The binder covered a patch on an ACB domain-containing protein from Ecdysozoa, where a loop bearing an arginine, a phenylalanine and a leucine lay beside helical surface with a mix of hydrophobic, small polar and charged side chains. The binder was an antibody Fv. All structures and binding effects described here were computed, and none was measured.

Target sequence, possibly one domain of the protein: MGSAVEEAFEKSAADVRNLKSRPTDSELLEVYGLYKQATVGDNNEDAPRFLEFKAKSKWSAWKSYEGISKEEAMQKYTEKVQELVKKYGLT

Starting Fv: VH: EVQLVESGGGLVKPGGSLRLSCAASGFTFSKSDMHWVRQAPGKGLEWVSSISGDGGTIYYADSVKGRFTISRDNSGNSLFLQMNSLRVEDTAVYYCARSSPDEGSSRKYDELNNWGQGTLVTVSS VL: QSVLTQTPSASGTPGQRVTISCSGSRSNIGFLDVYWFQQFPGAAPQLLIYRNNSRPSGVPARFSGSKSDTSASLAISGLRSEDEAHYYCAALDIVRKALVFGGGTKVTVL

Co-folded model of the target and the binder:
């Protein structure tokens, strides 16, 4: 059975797709970085170039959570998505 | 060992055109992203434009879009900036700069790690 | 009107620690790497710090970078007369799709 942390994380992943409005690019990058840290762990991929803005941004957002355990990343992800649900509402 | 030498600066009237060149040596030019950064007299640094090693990806600062064109000749180890419709606000020292691959590590690129000496562009009536 | 905000000046006596701040936003410093450049009068800028806190070969260890949230800092410990220069922070900005610079900080050694 999944833990309470894992269940909350999975619910949050579903909720973030059902927000009434699109969050800012910065908010989406934070959510992305936490999701990758929660599901994969530390970012060990090579850094993209400056000119690959989207790839560099996603890479850097994930890298910023280096050292956070998968479980802690799930908790932070859930907290962040709950903030976004309060801010933007669910459909 | 890495050298970047800008040329083509000078005095030009508003509305005029100028073409800057940057001659590169001491590295594999085609593997490096290249940049133009300018500095108005007594002012700070302002990014102008960047071009990928293969020339396939290009970005411009909003202040120069539609007027400036960055290009490169990888066989001739040269970077260019074609400047059209020049304005007094374009007066600056123009630097070319290199971003190298980060060889010998797990990280791919180190950014803006080599700069030329600059070439002065003066736009005045 | 630089996108990143730096104080215009800082000073210290030889041997002191000087800290330069650089304030941005989530779209730049928040999630993207910070770079620092040193520029002596009449010379081109030189890379001083890359990827927030890394030093290129040849940059003395007394230069250190850090960031927290949407702000970055450059510290110069053991200040020397040769450190008198302008210092610029820079970062990518995902909203502007641009490289953005601070306005620069002139460090004076008293």
């Amino acid at each position: 059975m999944g833990s309470a942390v894992e269940e909350a994380f999975e619910k949050s992943a579903a909720d973030v797709r059902n927000l009434k409005s699109r969050p800012t690019d910065s908010e989406l990058l934070e959510v992305y970085g936490l999701y990758k840290q929660a599901t994969v762990g530390d970012n060990n991929e090579d850094a993209p170039r400056f000119l690959e803005f989207k790839a560099k941004s996603k890479w850097s957002a994930w890298k910023s959570y280096e050292g956070i355990s998968k479980e802690e990343a799930m908790q932070k992800y859930t907290e962040k998505v709950q903030e976004l649900v309060k801010k933007y509402g669910l459909t | 060992e890495v050298q970047l030498v800008e040329s083509g600066g000078g005095l030009v009237k508003p509305g005029g055109s100028l073409r800057l060149s940057c001659a590169a040596s001491g590295f594999t030019f085609s593997k490096s992203d290249m940049h133009w950064v300018r500095q108005a007299p007594g002012k700070g640094l302002e990014w102008v434009s960047s071009i990928s090693g293969d020339g396939g990806t290009i970005y411009y600062a909003d202040s120069v879009k539609g007027r400036f064109t960055i290009s490169r000749d990888n066989s001739g180890n040269s970077l260019f900036l074609q400047m059209n419709s020049l304005r007094v606000e374009d007066t600056a020292v123009y630097y070319c700069a290199r971003s190298s691959p980060d060889e010998g590590s797990s990280r791919k690129y180190d950014e803006l790690n080599n700069w030329g000496q600059g070439t002065l562009v003066t736009v005045s009536s | 009107q630089s996108v990143l905000t730096q104080t215009p000046s800082a000073s210290g006596t030889p041997g002191q620690r000087v800290t330069i701040s650089c304030s941005g936003s989530r779209s730049n410093i928040g999630f993207l790497d910070v770079y620092w450049f040193q520029q002596f009068p009449g010379a081109a800028p030189q890379l001083l710090i890359y990827r927030n806190n890394s030093r290129p070969s040849g940059v003395p260890a007394r230069f250190s970078g850090s960031k927290s949230d949407t702000s970055a800092s450059l510290a110069i410990s053991g200040l020397r007369s040769e450190d008198e220069a302008h210092y610029y922070c820079a970062a990518l900005d995902i909203v502007r799709k641009a490289l953005v610079f601070g306005g620069g900080t002139k460090v004076t050694v008293l």

Binder residues carry H: for the heavy chain or L: for the light chain, and target residues have no prefix. Numbering is sequential along each chain and follows no antibody scheme. Each mutant was made from the baseline, meaning the best design up to that point, and compared with it.

In the starting model, H:D33 formed a salt bridge with R49, and H:Y109 lay against the same arginine. H:E111 hydrogen-bonded to the backbone of F50, a residue also touched by L:Y35, L:L92 and L:L99. L51 met H:D33, H:S50 and H:Y59, while F53 met H:Y59 and L:L92. Light-chain CDR1 lay on the helices, where L:R26 paired with E30 and L:D33 with K56.

The first mutant combined H:D33→Y, H:T57→S and H:E111→L, which on this prediction would make binding much weaker. It could not be placed reliably on the target, so its contacts were unknown. It lacked the carboxylates that had engaged R49 and the F50 backbone, a plausible cause, although the substitutions were not separated.

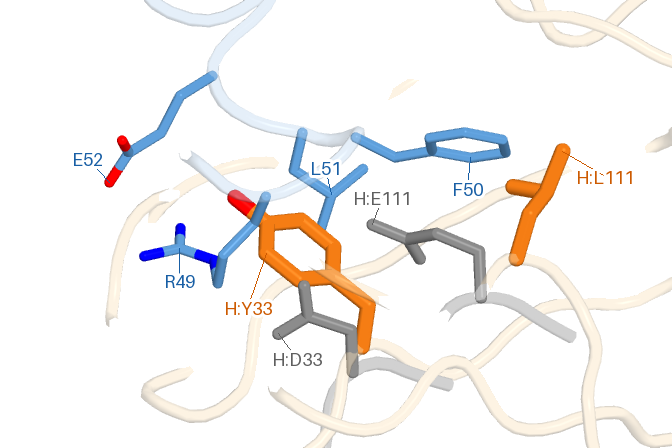
H:D33→Y and H:E111→L, overlaid on the baseline pose near R49, F50 and L51, with old side chains gray, new ones orange and target residues blue. Each close-up shows one of several predicted models, with close polar atoms joined by dashes; the description keeps to bonds found in a majority of the models.

The binder with L:F31→K, L:L32→M and L:L92→R was predicted to bind less avidly than the baseline. L:F31 had rested on S26, E30 and A61. In a shifted pose, the lysine paired with D25 and made a backbone hydrogen bond to S57, while L:M32 touched F53 as well as S57. L:R92 stayed against F50 and F53 and bonded to the F50 backbone, but brought positive charge close to K56. That repulsion, with the loss of the salt bridges to R49 and E30, may have outweighed the gains.

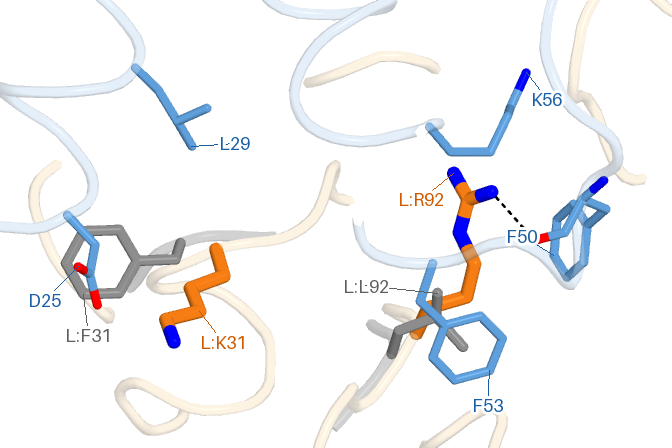
L:F31→K and L:L92→R near D25, F50, F53 and K56, with the old binder overlaid on the new pose.

The short version for L:L32→N: likely no change in binding. This CDR1 leucine had leaned on S57, and the asparagine hydrogen-bonded to S60 instead. On a serine-rich stretch of helix, a polar contact seemed a fair exchange for a small nonpolar one. The baseline kept its leucine.

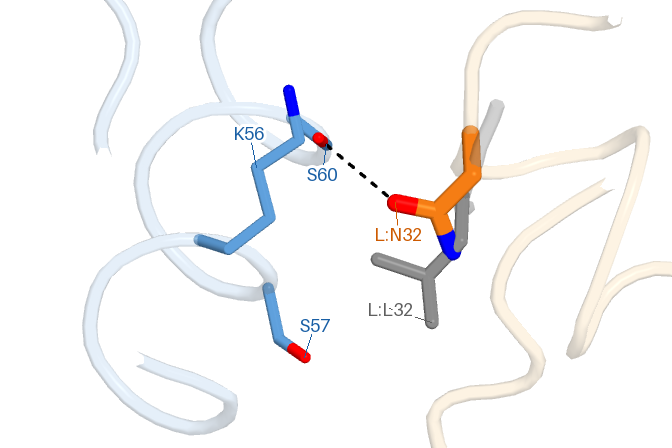
L:L32→N beside K56, S57 and S60.

Together, H:T57→S, L:L32→F and L:R51→W were expected to raise affinity for the target. Where the leucine had reached only S57, L:F32 spread across F53, K56, S57 and S60, as a broad ring can on a helix face. In light-chain CDR2, L:W51 only grazed A47, but the substitution removed a positive charge from beside K56. H:S57 was as marginal to L51 as the threonine had been. Elsewhere, H:Y59 gained a hydrogen bond to the L51 backbone and L:F31 lost contact with E30. Wider packing and reduced repulsion were both plausible contributors, and all three substitutions entered the baseline.

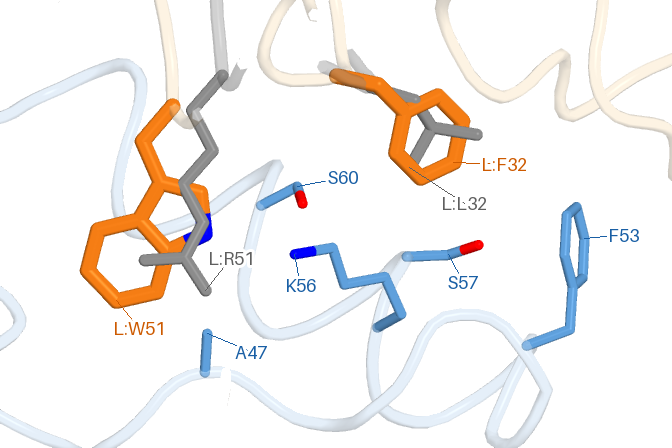
L:L32→F and L:R51→W with A47, F53, K56, S57 and S60.

On this prediction, H:L112→E, L:L92→Y and L:L99→S would together make binding far weaker. No dependable model of the complex emerged. In the baseline, L:L92 had pressed against F50, L:L99 had skimmed it and H:L112 had made no lasting contact. Replacing these CDR3 leucines with charged, bulkier or smaller polar residues may have spoiled the hydrophobic surroundings of F50.

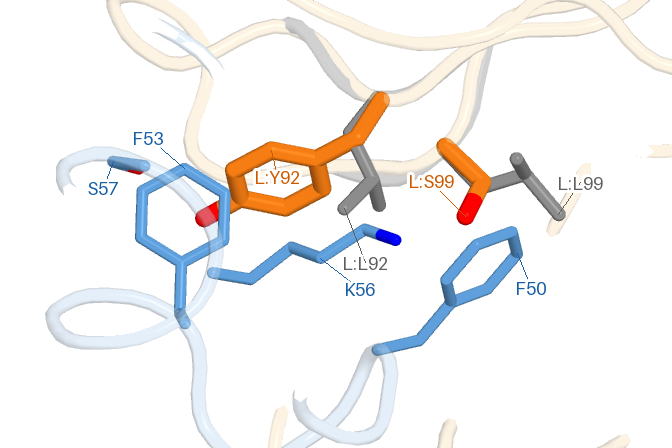
L:L92→Y and L:L99→S, overlaid on the baseline pose near F50, F53, K56 and S57.

With L:F32→M, the binder was expected to hold the target less avidly than the baseline. Methionine kept K56 and S57 but let go of F53 and S60. The pose moved and the hydrogen bonds to the F50 and L51 backbones disappeared, although H:H35 now touched those residues and H:E111 paired with K56. This single substitution suggested that the ring offered something a flexible hydrophobic chain could not.

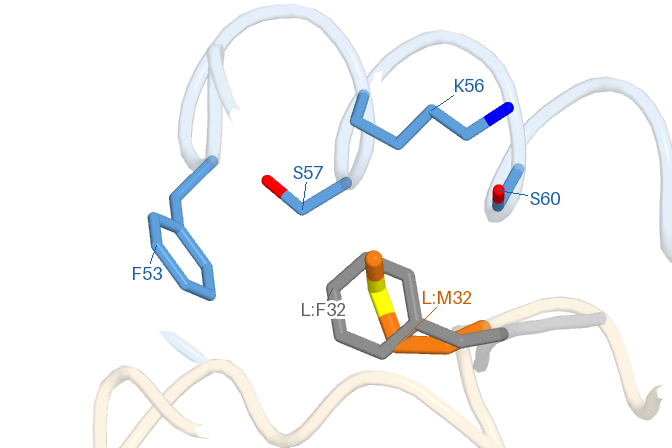
L:F32→M beside F53, K56, S57 and S60.

For L:R26→K, the short version was likely no change in binding. The arginine had only brushed E30 and Y65 in this baseline. Lysine formed a salt bridge with E30 but also came near K80, so attraction and repulsion may have cancelled. The arginine stayed.

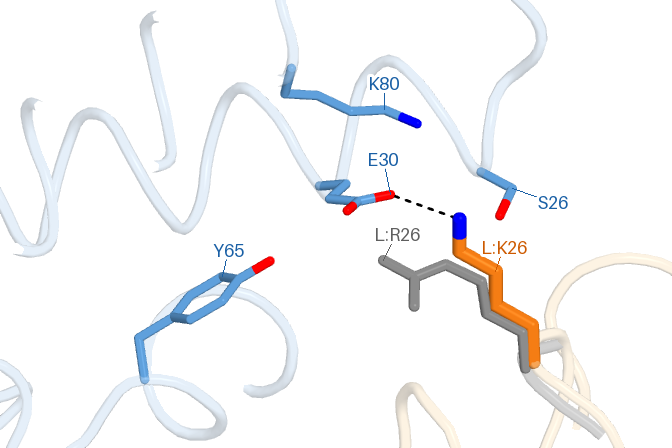
L:R26→K with S26, E30, Y65 and K80.

H:I51→M, H:E111→L and L:K97→M in the binder were expected to lower affinity sharply. H:M51 remained at the fringe of L51, and L:M97 lay on F53 as the lysine had. H:L111 still touched F50 but had no side-chain oxygen to accept a hydrogen bond from its backbone. The pose shifted, H:D110 replaced L:D33 as the partner of K56, and L:Y35 left F50. The missing hydrogen bond was a reasonable suspect, though this mutant did not isolate it.

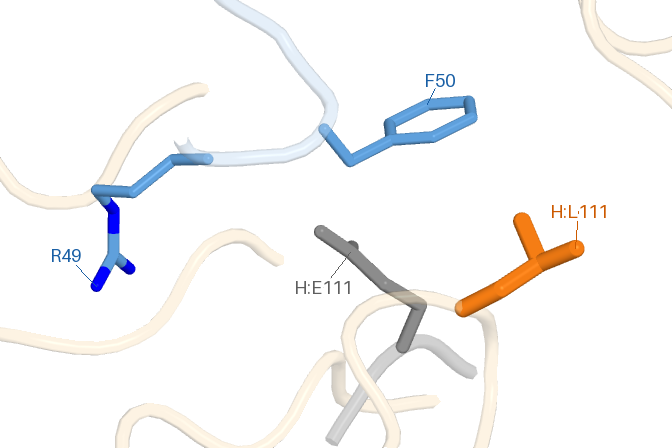
H:E111→L beside R49 and F50.

On this prediction, H:K108→R would make binding stronger. The lysine, in heavy-chain CDR3, had formed a salt bridge with D46, whereas the arginine held no persistent contact with the target. L:F31 regained its contact with E30, but the contacts did not readily explain the improvement. The substitution joined the baseline.

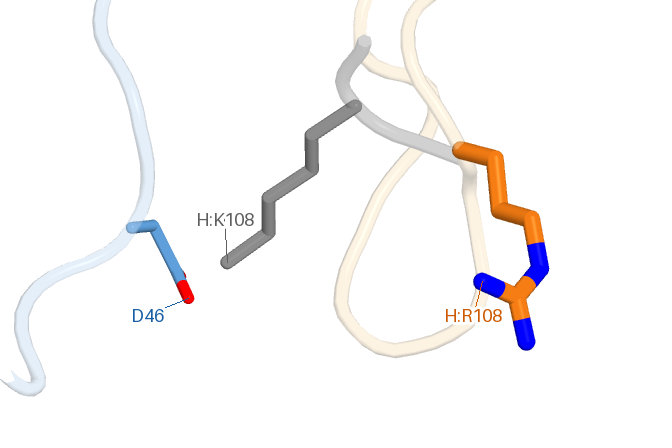
H:K108→R near D46.

The binder with H:E103→R was predicted to bind about as avidly as the baseline. Neither side chain at this CDR3 position stayed in touch with the target, which fitted the tolerance of a charge reversal. The glutamate was retained.

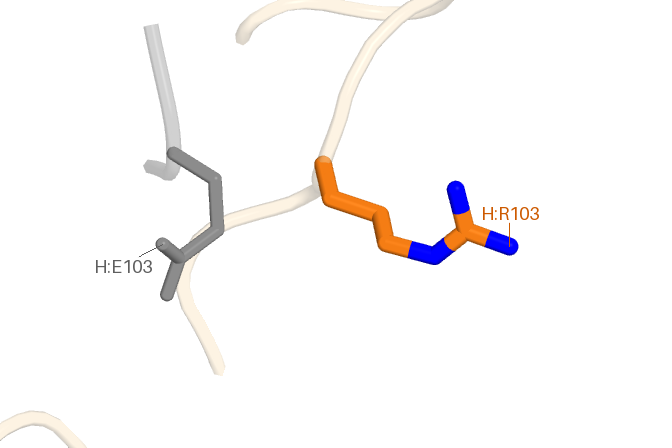
H:E103→R, with the old binder overlaid on the new pose and no target residue close enough to draw.

The short version for H:K31→D: likely better binding, as modelled. Neither lysine nor aspartate at this CDR1 position engaged the target consistently, so direct contacts gave no explanation. A longer-range electrostatic effect or a change in loop shape was possible. The aspartate was carried into the baseline.

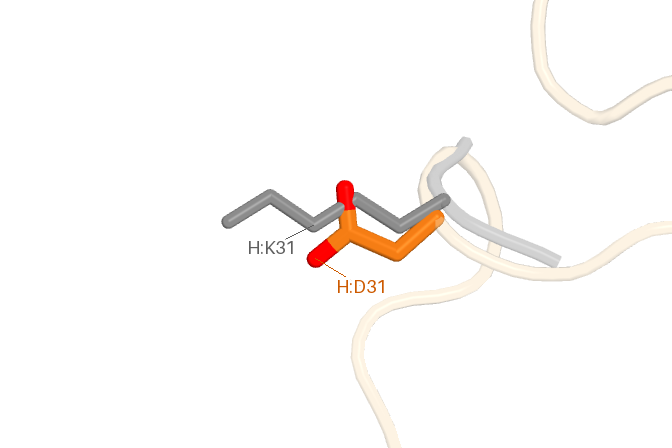
H:K31→D, with no target residue close enough to draw.

The combination of H:Y59→S, H:Y109→L and H:L112→P was expected to lower affinity greatly. H:Y59, in CDR2, had covered L51 and F53 and bonded to the L51 backbone, whereas the short serine scarcely reached L51. H:L109 lost the tyrosine's contact with R49, and H:P112 lost the leucine's faint contact with F50. Neighbouring H:E111 also came away from F50, perhaps because proline altered the CDR3 backbone. New contacts from H:H35, H:S50 and H:S52 apparently did not compensate, and no one substitution could be blamed.

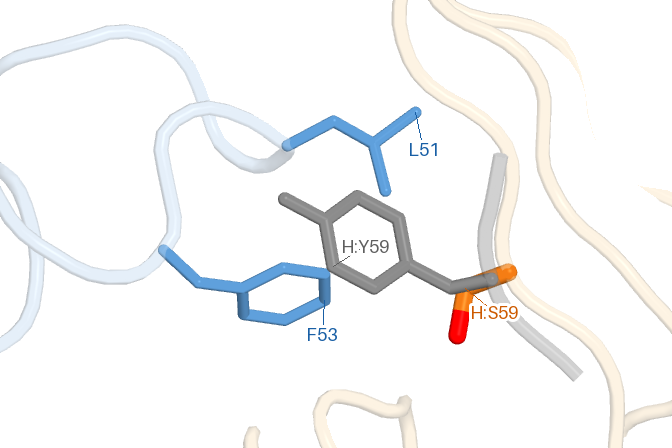
H:Y59→S beside L51 and F53.

H:L112→Y would, on this prediction, make binding much weaker. The leucine had only grazed F50, and tyrosine found no stable contact. The larger changes lay elsewhere: H:Y59 left F53, L:Y35 left F50, and L:R26 lost a hydrogen bond to S64. The leucine may therefore have served to position other parts of the binding site.

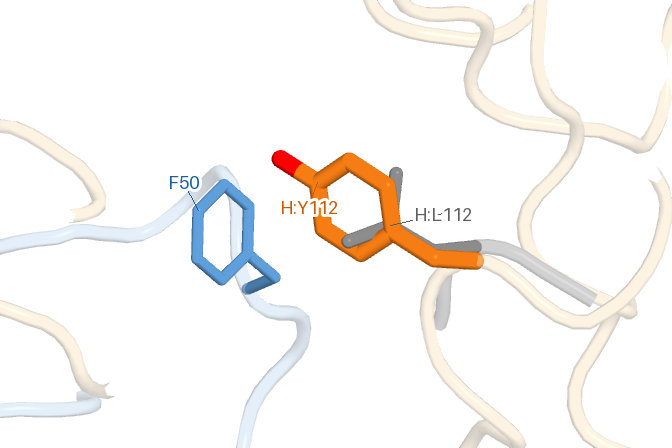
H:L112→Y near F50.

The binder with L:L92→V was predicted to bind far less avidly than the baseline. Leucine had reached F50, F53 and K56, and the shorter, β-branched valine kept only the phenylalanines. H:Y59 also lost F53, and L:R26 lost its hydrogen bonds to S64 and Y65. Hydrophobicity alone seemed insufficient at this CDR3 position, where length and shape probably mattered too.

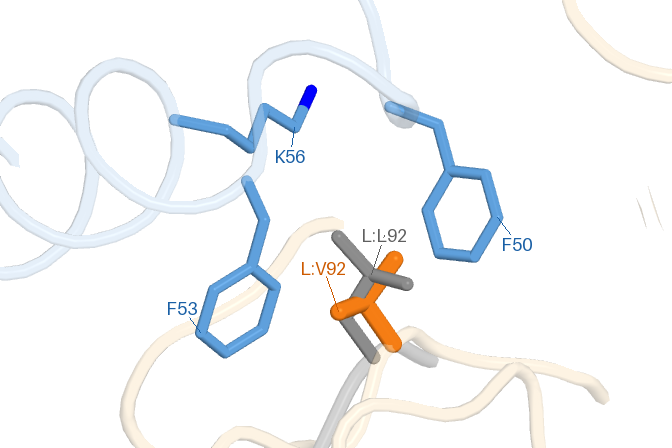
L:L92→V with F50, F53 and K56.

For H:E111→M, the short version of the prediction was much worse binding. Methionine still lay against F50 but gave up the hydrogen bond to its backbone. L:L99 gained contact with F50, while H:Y109 parted from R49, L:Y35 from F50 and L:R26 from S64. As in the earlier mutants carrying leucine here, a nonpolar side chain seemed unable to replace a carboxylate that anchored the target loop.

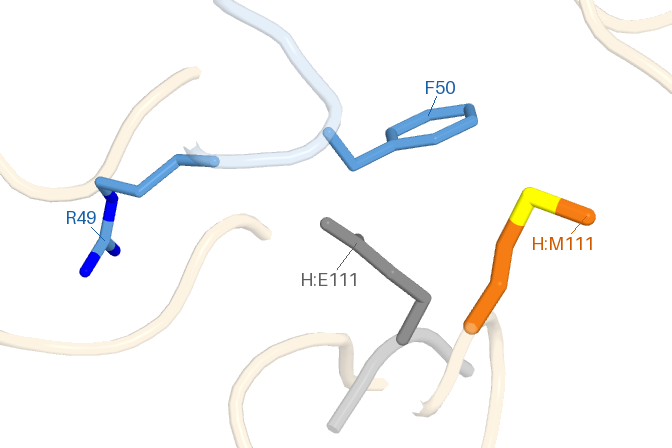
H:E111→M beside R49 and F50.

H:D33→G, L:Y35→M and L:D93→E together were expected to lower affinity by a wide margin. Glycine gave up the salt bridge with R49 and most of the contact with L51. L:M35 did not hold F50 as the tyrosine had, and L:E93 remained as peripheral to F53 as the aspartate. The binder settled differently, losing among other contacts the hydrogen bond from H:E111 to F50. A looser grip on the loop was the likely cause, though each substitution's share was unknown.

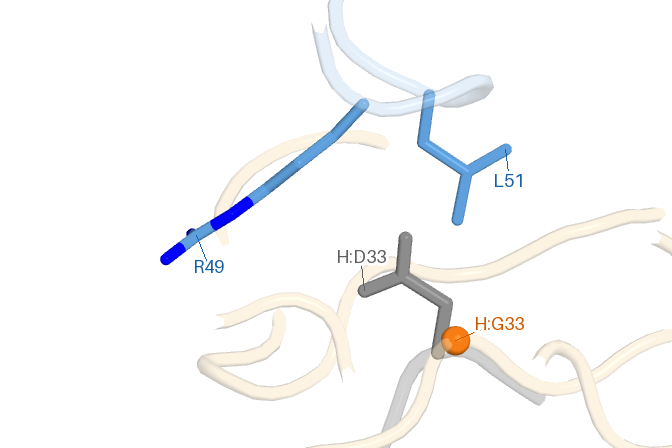
H:D33→G beside R49 and L51.

On this prediction, L:K97→L would make binding far weaker. In the baseline, this CDR3 lysine both lay against F53 and formed a salt bridge with D25. Leucine preserved only the F53 contact, and L:R26 lost its bonds to S64 and Y65 while L:Y35 left F50. Some new packing appeared elsewhere, but the position seemed to benefit from a charged tip on a long aliphatic chain.

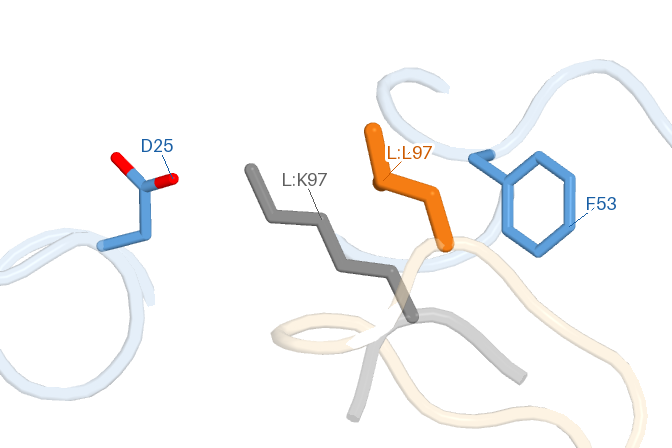
L:K97→L with D25 and F53.

The best design overall carried H:K31→D, H:T57→S, H:K108→R, L:L32→F and L:R51→W. It was predicted to bind far better than the starting Fv, and its interface was modelled with confidence.

Final Fv: VH: EVQLVESGGGLVKPGGSLRLSCAASGFTFSDSDMHWVRQAPGKGLEWVSSISGDGGSIYYADSVKGRFTISRDNSGNSLFLQMNSLRVEDTAVYYCARSSPDEGSSRRYDELNNWGQGTLVTVSS VL: QSVLTQTPSASGTPGQRVTISCSGSRSNIGFFDVYWFQQFPGAAPQLLIYWNNSRPSGVPARFSGSKSDTSASLAISGLRSEDEAHYYCAALDIVRKALVFGGGTKVTVL

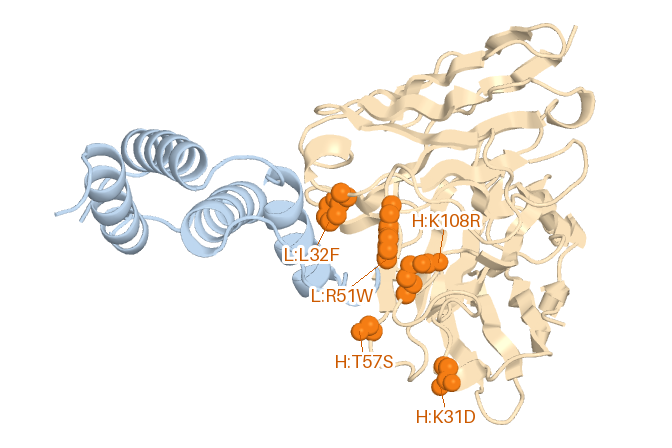
The whole final complex, with the target pale blue, the binder pale orange and the side chains that differ from the start as orange spheres.

The predictions favored a binder that held the R49–L51 loop and nearby F53 with both polar anchors and close packing. The anchors were acidic side chains, H:D33 for R49 and H:E111 for the F50 backbone. The packing came from tyrosines at H:59, H:109 and L:35 and from leucine at L:92, with leucine at H:112 apparently in support. Of these positions, H:111, H:112 and L:92 were tested singly, while the case for the others rested on contacts and combined substitutions.

On the helices, the predictions favored an aromatic ring at L:32 and a lysine at L:97 within reach of D25. The best model also kept L:F31 and L:I94 against L29, an acid at L:33 facing K56, and a base at L:26 facing E30, where arginine and lysine fared alike. H:D31 and H:R108 were favored without lasting contacts of their own. The changes to avoid were nonpolar replacements for H:E111 or L:K97, a shorter side chain at L:92, a bulky ring at H:112 and, less certainly, positive charge next to K56.